# Antibody replacements against a four helix bundle protein

The target is a four helix bundle protein from the FCB group.

Target sequence: MTHKDLEVYKLSLDLVEEIYSLTKDFPSSENYGLTSQLRRAAVSLPSNIAEGSSRGSTKDFIRFLNIASGSLSEVETQLIIAERIGYVAFPDTLKNNINSIQKMLYRLKQALTKKIND

Starting antibody Fv, numbered sequentially along each chain: VH: QVQLQQSGPRLVRPSQTLSLTCAISGDSISNKYAGWSWIRQSPSRGLEWLGRTLKLGGWSNDYAVSVKSRITVNPDTSRNQFTLQLNSVTPEDTALYYCARSNPGDIGLGHELAYWGQGTLVTVSS VL: QSALTQPASVSGSPGQSITISCTGTSSDIEFSDFISWYQQHPDKAPKVLLYEVSKRPSGVSSRFSGSKSGNTASLTISGLQAEDQADYHCSSNPLRGGSVFGGGTKLTVL

Predicted starting complex, target first:
Amino acid sequence: MTHKDLEVYKLSLDLVEEIYSLTKDFPSSENYGLTSQLRRAAVSLPSNIAEGSSRGSTKDFIRFLNIASGSLSEVETQLIIAERIGYVAFPDTLKNNINSIQKMLYRLKQALTKKIND
Amino acid sequence: QVQLQQSGPRLVRPSQTLSLTCAISGDSISNKYAGWSWIRQSPSRGLEWLGRTLKLGGWSNDYAVSVKSRITVNPDTSRNQFTLQLNSVTPEDTALYYCARSNPGDIGLGHELAYWGQGTLVTVSS
Amino acid sequence: QSALTQPASVSGSPGQSITISCTGTSSDIEFSDFISWYQQHPDKAPKVLLYEVSKRPSGVSSRFSGSKSGNTASLTISGLQAEDQADYHCSSNPLRGGSVFGGGTKLTVL
Repeated sequence: MTHKDLEVYKLSLDLVEEIYSLTKDFPSSENYGLTSQLRRAAVSLPSNIAEGSSRGSTKDFIRFLNIASGSLSEVETQLIIAERIGYVAFPDTLKNNINSIQKMLYRLKQALTKKIND
Repeated sequence: QVQLQQSGPRLVRPSQTLSLTCAISGDSISNKYAGWSWIRQSPSRGLEWLGRTLKLGGWSNDYAVSVKSRITVNPDTSRNQFTLQLNSVTPEDTALYYCARSNPGDIGLGHELAYWGQGTLVTVSS
Repeated sequence: QSALTQPASVSGSPGQSITISCTGTSSDIEFSDFISWYQQHPDKAPKVLLYEVSKRPSGVSSRFSGSKSGNTASLTISGLQAEDQADYHCSSNPLRGGSVFGGGTKLTVL
């Protein structure tokens, strides 16, 4: 099984698409600011899932999933910032996608942790 | 309302390819987050999920480990349908085959199979 | 063979409550939020009774309830009625994607 089989990876790619779509309407003054930061954090999410999966060690996989979780928290925080400064409304559908990915990352880390301890 | 209509041959010889079609009405195969699955049922093994295709950006497929080397599930957006191909069949593949749609979630994948086709009993024998 | 284990049969009398178990691995049950139950009458396709462990679709009687503890999910049918006589299937969508089913349970209403 590769990362491409993971539902969390597939939903993370969808999140990246939504972030790129949402940030198209940000002011051009943010091209190297919030737009760039948000897109980089979004891309980092599925990238770390993929890298962790390819490492061949369960402990390494968990470590990269923790990094992916951090990137997701960064995306959420930056969307809150974008909303508070008036660039976008943070859509409920996007909040639900982020919550789904958070749950899936947590459950995957739980399953992998049990595999180490078995 | 969503309806799934199955078609395909009911008798397949061993080593050939089993091909079934599921036509969709009341929904689009491109409905984001809806899953389009094939399931089979036999007295000896009960219900067995075989595979799924769904539109999530591009088309994404998942297959059961037991059939992964022999199965393909293909969407056909122009005819609003999806197909099952199962290669190299044996009598063990004799079963009642169903297609099904999972409900889309608000933003994530729905998993419960809420809509089912009528079923197609496929016999694999010489 | 099924990834999830269910009893082959259960029986009960009208008005009683019965429980059908569904046991699997940690990845299939304990760490999955996507556990569903289906009812199947003879010669008909399965119908979803419960999803996400305990949620009921619109139109499904509150007599059907679901729970999970450790590696076992449970379907409870209260106030058993004659029309509840059917096959019952559990399923799980583990984190790897796809679905796995239990072997099914035949419920007989005496």

All structures and outcomes here are predictions from a structural model, plausible but untested by experiment.

## The VH loops and their VL neighbours

Problem 1. VH N61 lies at the edge of target K10, and VH L109 grazes target E7. What do VH N61Q and L109H do together?

Solution. Predicted binding is far weaker, and the starting design remains the baseline. The model cannot place the variant reliably, so contacts do not reveal which replacement is responsible.

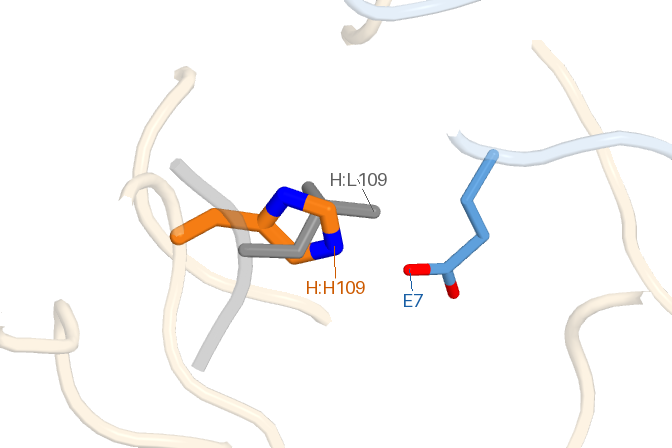
VH L109H beside target E7, with the old side chain gray, the new one orange and target residues blue. These views use one predicted model apiece and draw its polar contacts as dashes; a bond that most other predictions lack is treated as absent in the text.

Problem 2. VH D106 brushes target T93 and N96, while VL F31 in CDR-L1 rests against target Q110, A111 and K114. How does VH D106N with VL F31L fare?

Solution. The pair comes out far behind in the prediction, with no dependable pose. Leucine may cover the target helix less well than an aromatic ring, but the lost VH charge could also matter.

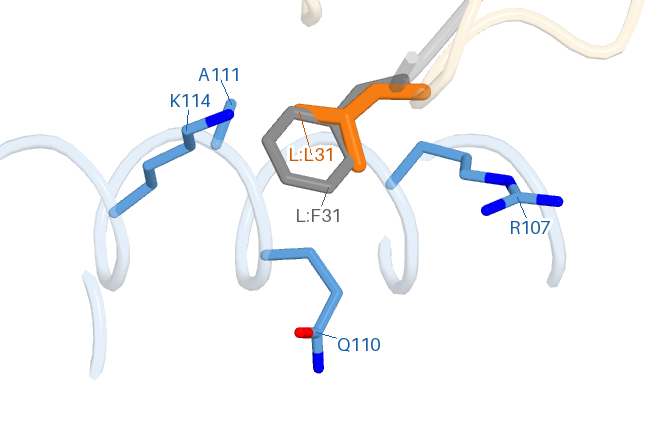
VL F31L with target R107, Q110, A111 and K114.

Problem 3. VL R96 in CDR-L3 leans on target M1. What follows from VL R96F alone?

Solution. The replacement is expected to reduce affinity sharply. No reliable complex emerges, though a rigid ring may fit poorly where a flexible chain lay.

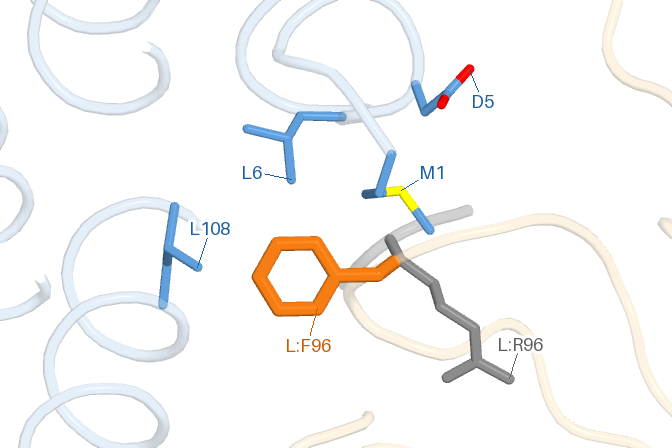
VL R96F with target M1, D5, L6 and L108.

## Around CDR-H2 and CDR-H3

Problem 4. VH G57 in CDR-H2 hardly reaches target E17, and VH I107 in CDR-H3 sits against target T93, N96 and N97. What happens with VH G57N and I107S?

Solution. This step is predicted to strengthen binding, and both replacements enter the baseline. VH N57 hydrogen-bonds to target D14 and E18 and lies against E17. VH S107 hydrogen-bonds to target N99 and K103, with backbone hydrogen bonds to N99 and S100. Elsewhere, a salt bridge forms between VL E30 and target K114, while one between VH R52 and target E7 disappears. Small polar side chains plausibly suit these polar surfaces, although this step cannot divide the credit.

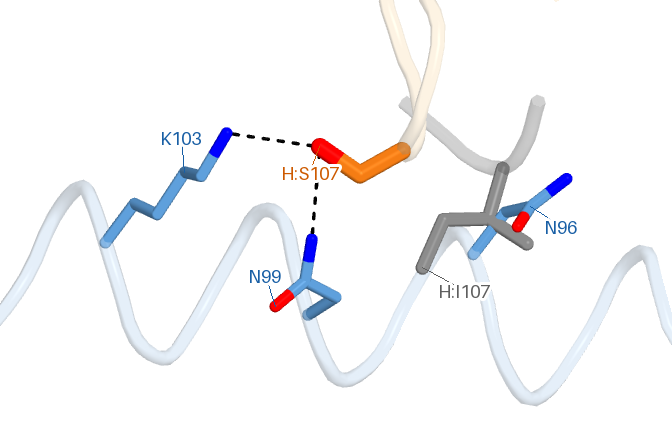
VH I107S with target N96, N99 and K103, the old binder overlaid on the new pose.

Problem 5. VH N57 now engages target D14, E17 and E18, and VH H111 hydrogen-bonds to target E7. What is the effect of VH N57Y with H111Y?

Solution. Expected affinity falls steeply, so the baseline stands. The pose is uncertain; either tyrosine might be too bulky to preserve the earlier hydrogen bonds.

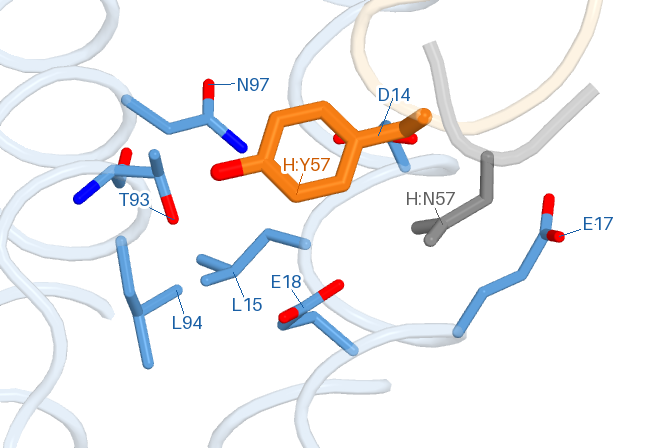
VH N57Y overlaid on the earlier pose, near target D14, E17 and E18.

Problem 6. VH G108 skims target N96 and S100, and VH H111 still bonds to target E7. How do VH G108A and H111P compare with the baseline?

Solution. They are predicted to weaken binding greatly, and the model finds no convincing placement. Both restrict the backbone and could reshape CDR-H3, and proline also removes a hydrogen-bonding side chain.

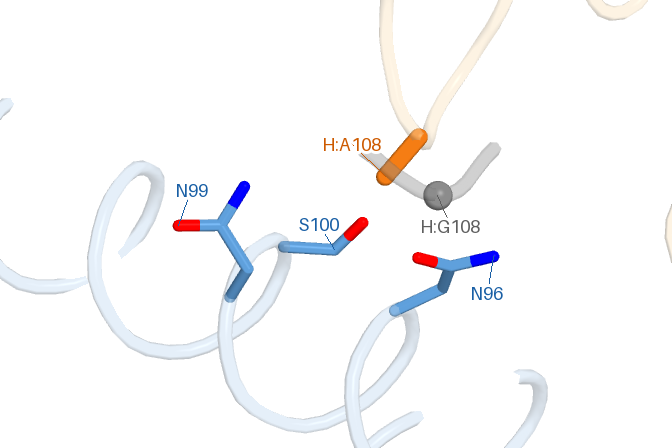
VH G108A overlaid on the earlier pose, near target N96, N99 and S100.

Problem 7. VH Y33 in CDR-H1 lightly contacts target D14, T93 and N97, while VH S107 bonds to target N99, S100 and K103. What do VH Y33R and S107V bring?

Solution. In the prediction, this variant comes out far behind and lacks a trustworthy pose. Losing the aromatic ring, the serine hydroxyl or both could be responsible.

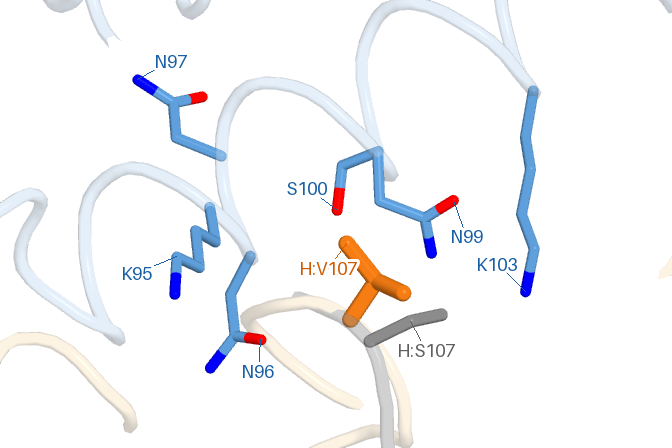
VH S107V overlaid on the earlier pose, near target N96, N99, S100 and K103.

Problem 8. VH D106 only just meets target N96, and VL G97 grazes target D5 and E7. What results from VH D106S with VL G97K?

Solution. Much weaker binding is predicted, and neither replacement is kept. Lysine might seem suited to the nearby acids, but without a reliable structure the result stays unexplained.

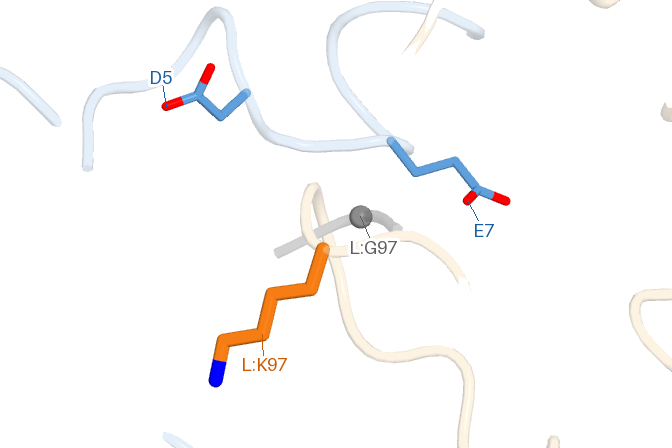
VL G97K overlaid on the earlier pose, near target D5 and E7.

Problem 9. The baseline retains VH S107 and its hydrogen bonds to target N99, S100 and K103. What does VH S107V do by itself?

Solution. It is expected to reduce affinity, so serine stays. Valine lies against target S100 and keeps that backbone hydrogen bond, but loses the bonds to N99 and K103. This suggests that a hydroxyl serves better here than a branched hydrocarbon.

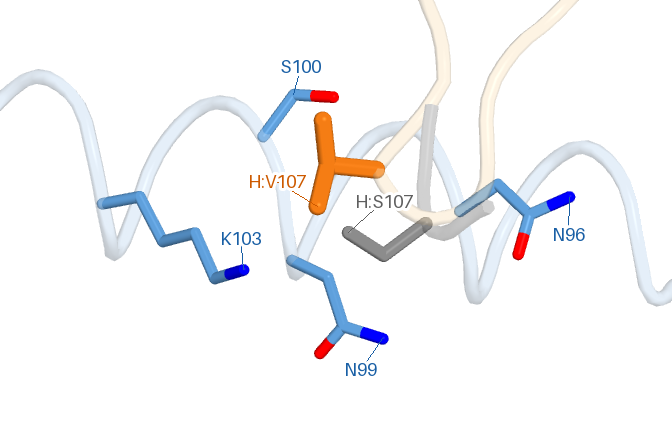
VH S107V with target N96, N99, S100 and K103.

Problem 10. VH L56 rests on target D14, and VH S107 has the same polar partners. How do VH L56I and S107I fare?

Solution. The pair comes out far behind the baseline in the prediction. VH I56 still touches target D14. VH I107 keeps the backbone bond to target S100, but merely leans on K103 and loses N99. A new hydrogen bond from VL S26 to target K114 apparently cannot compensate. The pattern resembles the valine result, though VH L56I may contribute.

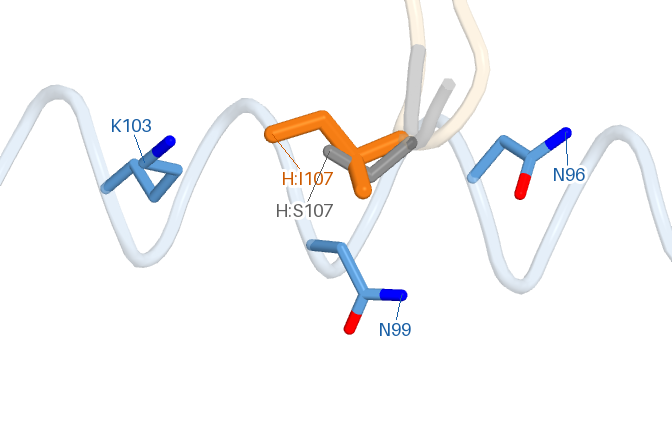
VH S107I with target N96, N99 and K103.

## The VL loops and the CDR-H2 edge

Problem 11. VL P94 in CDR-L3 has no consistent contact with the target. What does VL P94T change?

Solution. Predicted binding is far stronger, and threonine joins the baseline. It only brushes target E7 and R107, but contacts shift elsewhere. VH R52 regains its salt bridge to target E7, while target R107 gains a backbone hydrogen bond with VL S27 and switches its salt bridge from VL D33 to VL D28. The bridge from VL E30 to target K114 is lost. The benefit is probably indirect, with removal of proline letting the loops settle differently.

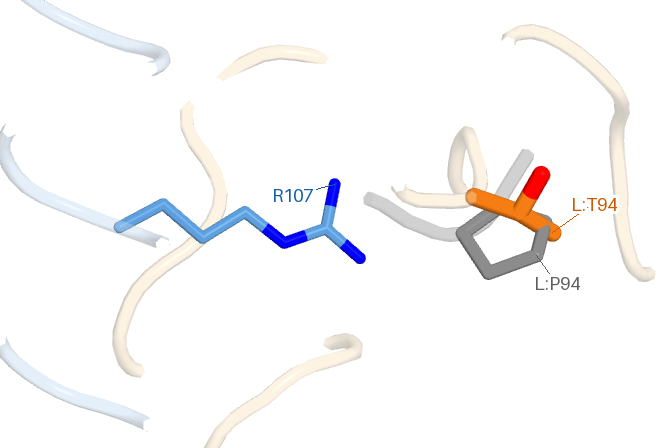
VL P94T with target R107.

Problem 12. In this baseline, VH N57 simply lies against target E17. What happens on reverting it with VH N57G?

Solution. The reversion is predicted to weaken binding greatly, so asparagine remains. Glycine scarcely reaches target E17 and may also loosen the loop. This isolates the value of VH N57, at least in the present background.

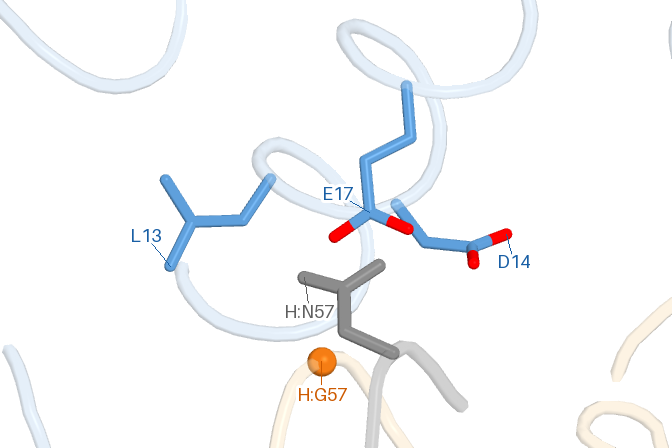
VH N57G with target L13, D14 and E17.

Problem 13. VL F31 covers target R107, Q110, A111 and K114. How does VL F31R compare?

Solution. A large drop in affinity is expected, and phenylalanine stays. Arginine retains only target Q110. Packing also disappears between VL S26 and target K114, VL S32 and target R107, and VH H111 and target E7. The ring probably suits the hydrocarbon portions of this patch, whereas a positive charge risks repulsion from target R107 and K114.

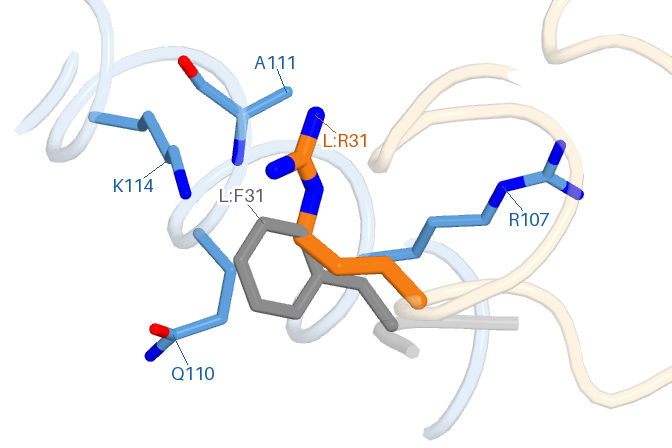
VL F31R with target R107, Q110, A111 and K114.

Problem 14. VL R96 still leans on target M1. What does VL R96M do?

Solution. Predicted binding is essentially unchanged, and the baseline keeps arginine. Methionine touches target M1, D5 and L6, while VL F34 loses its contact with target K103. Taken with the phenylalanine result in step 3, this suggests that flexibility matters more here than charge.

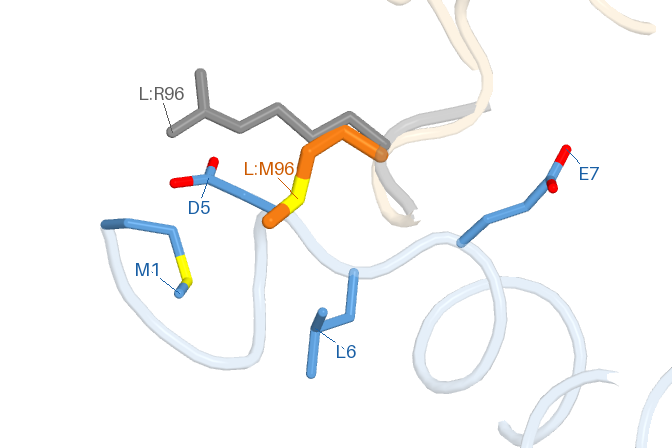
VL R96M with target M1, D5, L6 and E7.

Problem 15. VL N93 in CDR-L3 holds target R107 through both backbone and side-chain hydrogen bonding. What follows from VL N93L?

Solution. It comes out ahead in the prediction and becomes the baseline. Leucine keeps only the backbone bond. Elsewhere, VH L109 gains a backbone hydrogen bond to target N96, VH H111 loses packing against target E7, and like charges draw close: VH R52 to target K10, and VH D62 to target E7. These mixed changes do not clearly explain the gain.

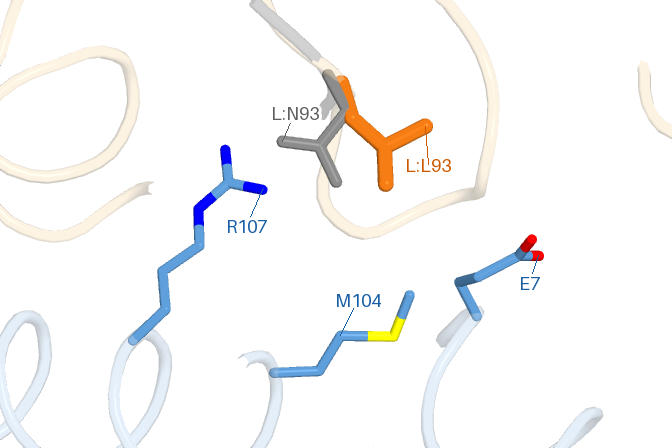
VL N93L with target E7, M104 and R107.

## The whole interface

The best design overall carries VH G57N and I107S with VL N93L and P94T. Its predicted binding is far stronger than that of the starting design.

Final sequence: VH: QVQLQQSGPRLVRPSQTLSLTCAISGDSISNKYAGWSWIRQSPSRGLEWLGRTLKLNGWSNDYAVSVKSRITVNPDTSRNQFTLQLNSVTPEDTALYYCARSNPGDSGLGHELAYWGQGTLVTVSS VL: QSALTQPASVSGSPGQSITISCTGTSSDIEFSDFISWYQQHPDKAPKVLLYEVSKRPSGVSSRFSGSKSGNTASLTISGLQAEDQADYHCSSLTLRGGSVFGGGTKLTVL

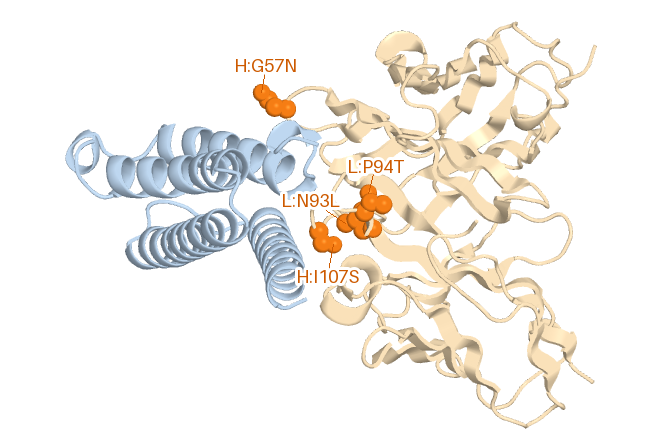
The final complex, with the target pale blue, the binder pale orange and side chains that differ from the start as orange spheres.

On the target's first helix, the predictions favor complementary charges and polar partners. VH K32 pairs with target D14 and E18, VH R52 with target E7, and VH D62 with target K10. Hydrogen bonds link VH Y33 to target D14, VH N57 to target E17, and VH H111 to target E7. Near target N96 to K103, they favor a small polar serine at VH 107, although its partners shift and it ends with a backbone bond to target N96.

Around target R107 to K114, the preferred arrangement is an aromatic ring at VL 31, with the acid of VL D28 beside target R107. In CDR-L3, the predictions favor leucine at VL 93 and threonine at VL 94, probably for loop shape, and a long flexible side chain at VL 96.

They argue against glycine at VH 57, branched hydrophobic residues at VH 107, arginine at VL 31, proline at VL 94 and phenylalanine at VL 96.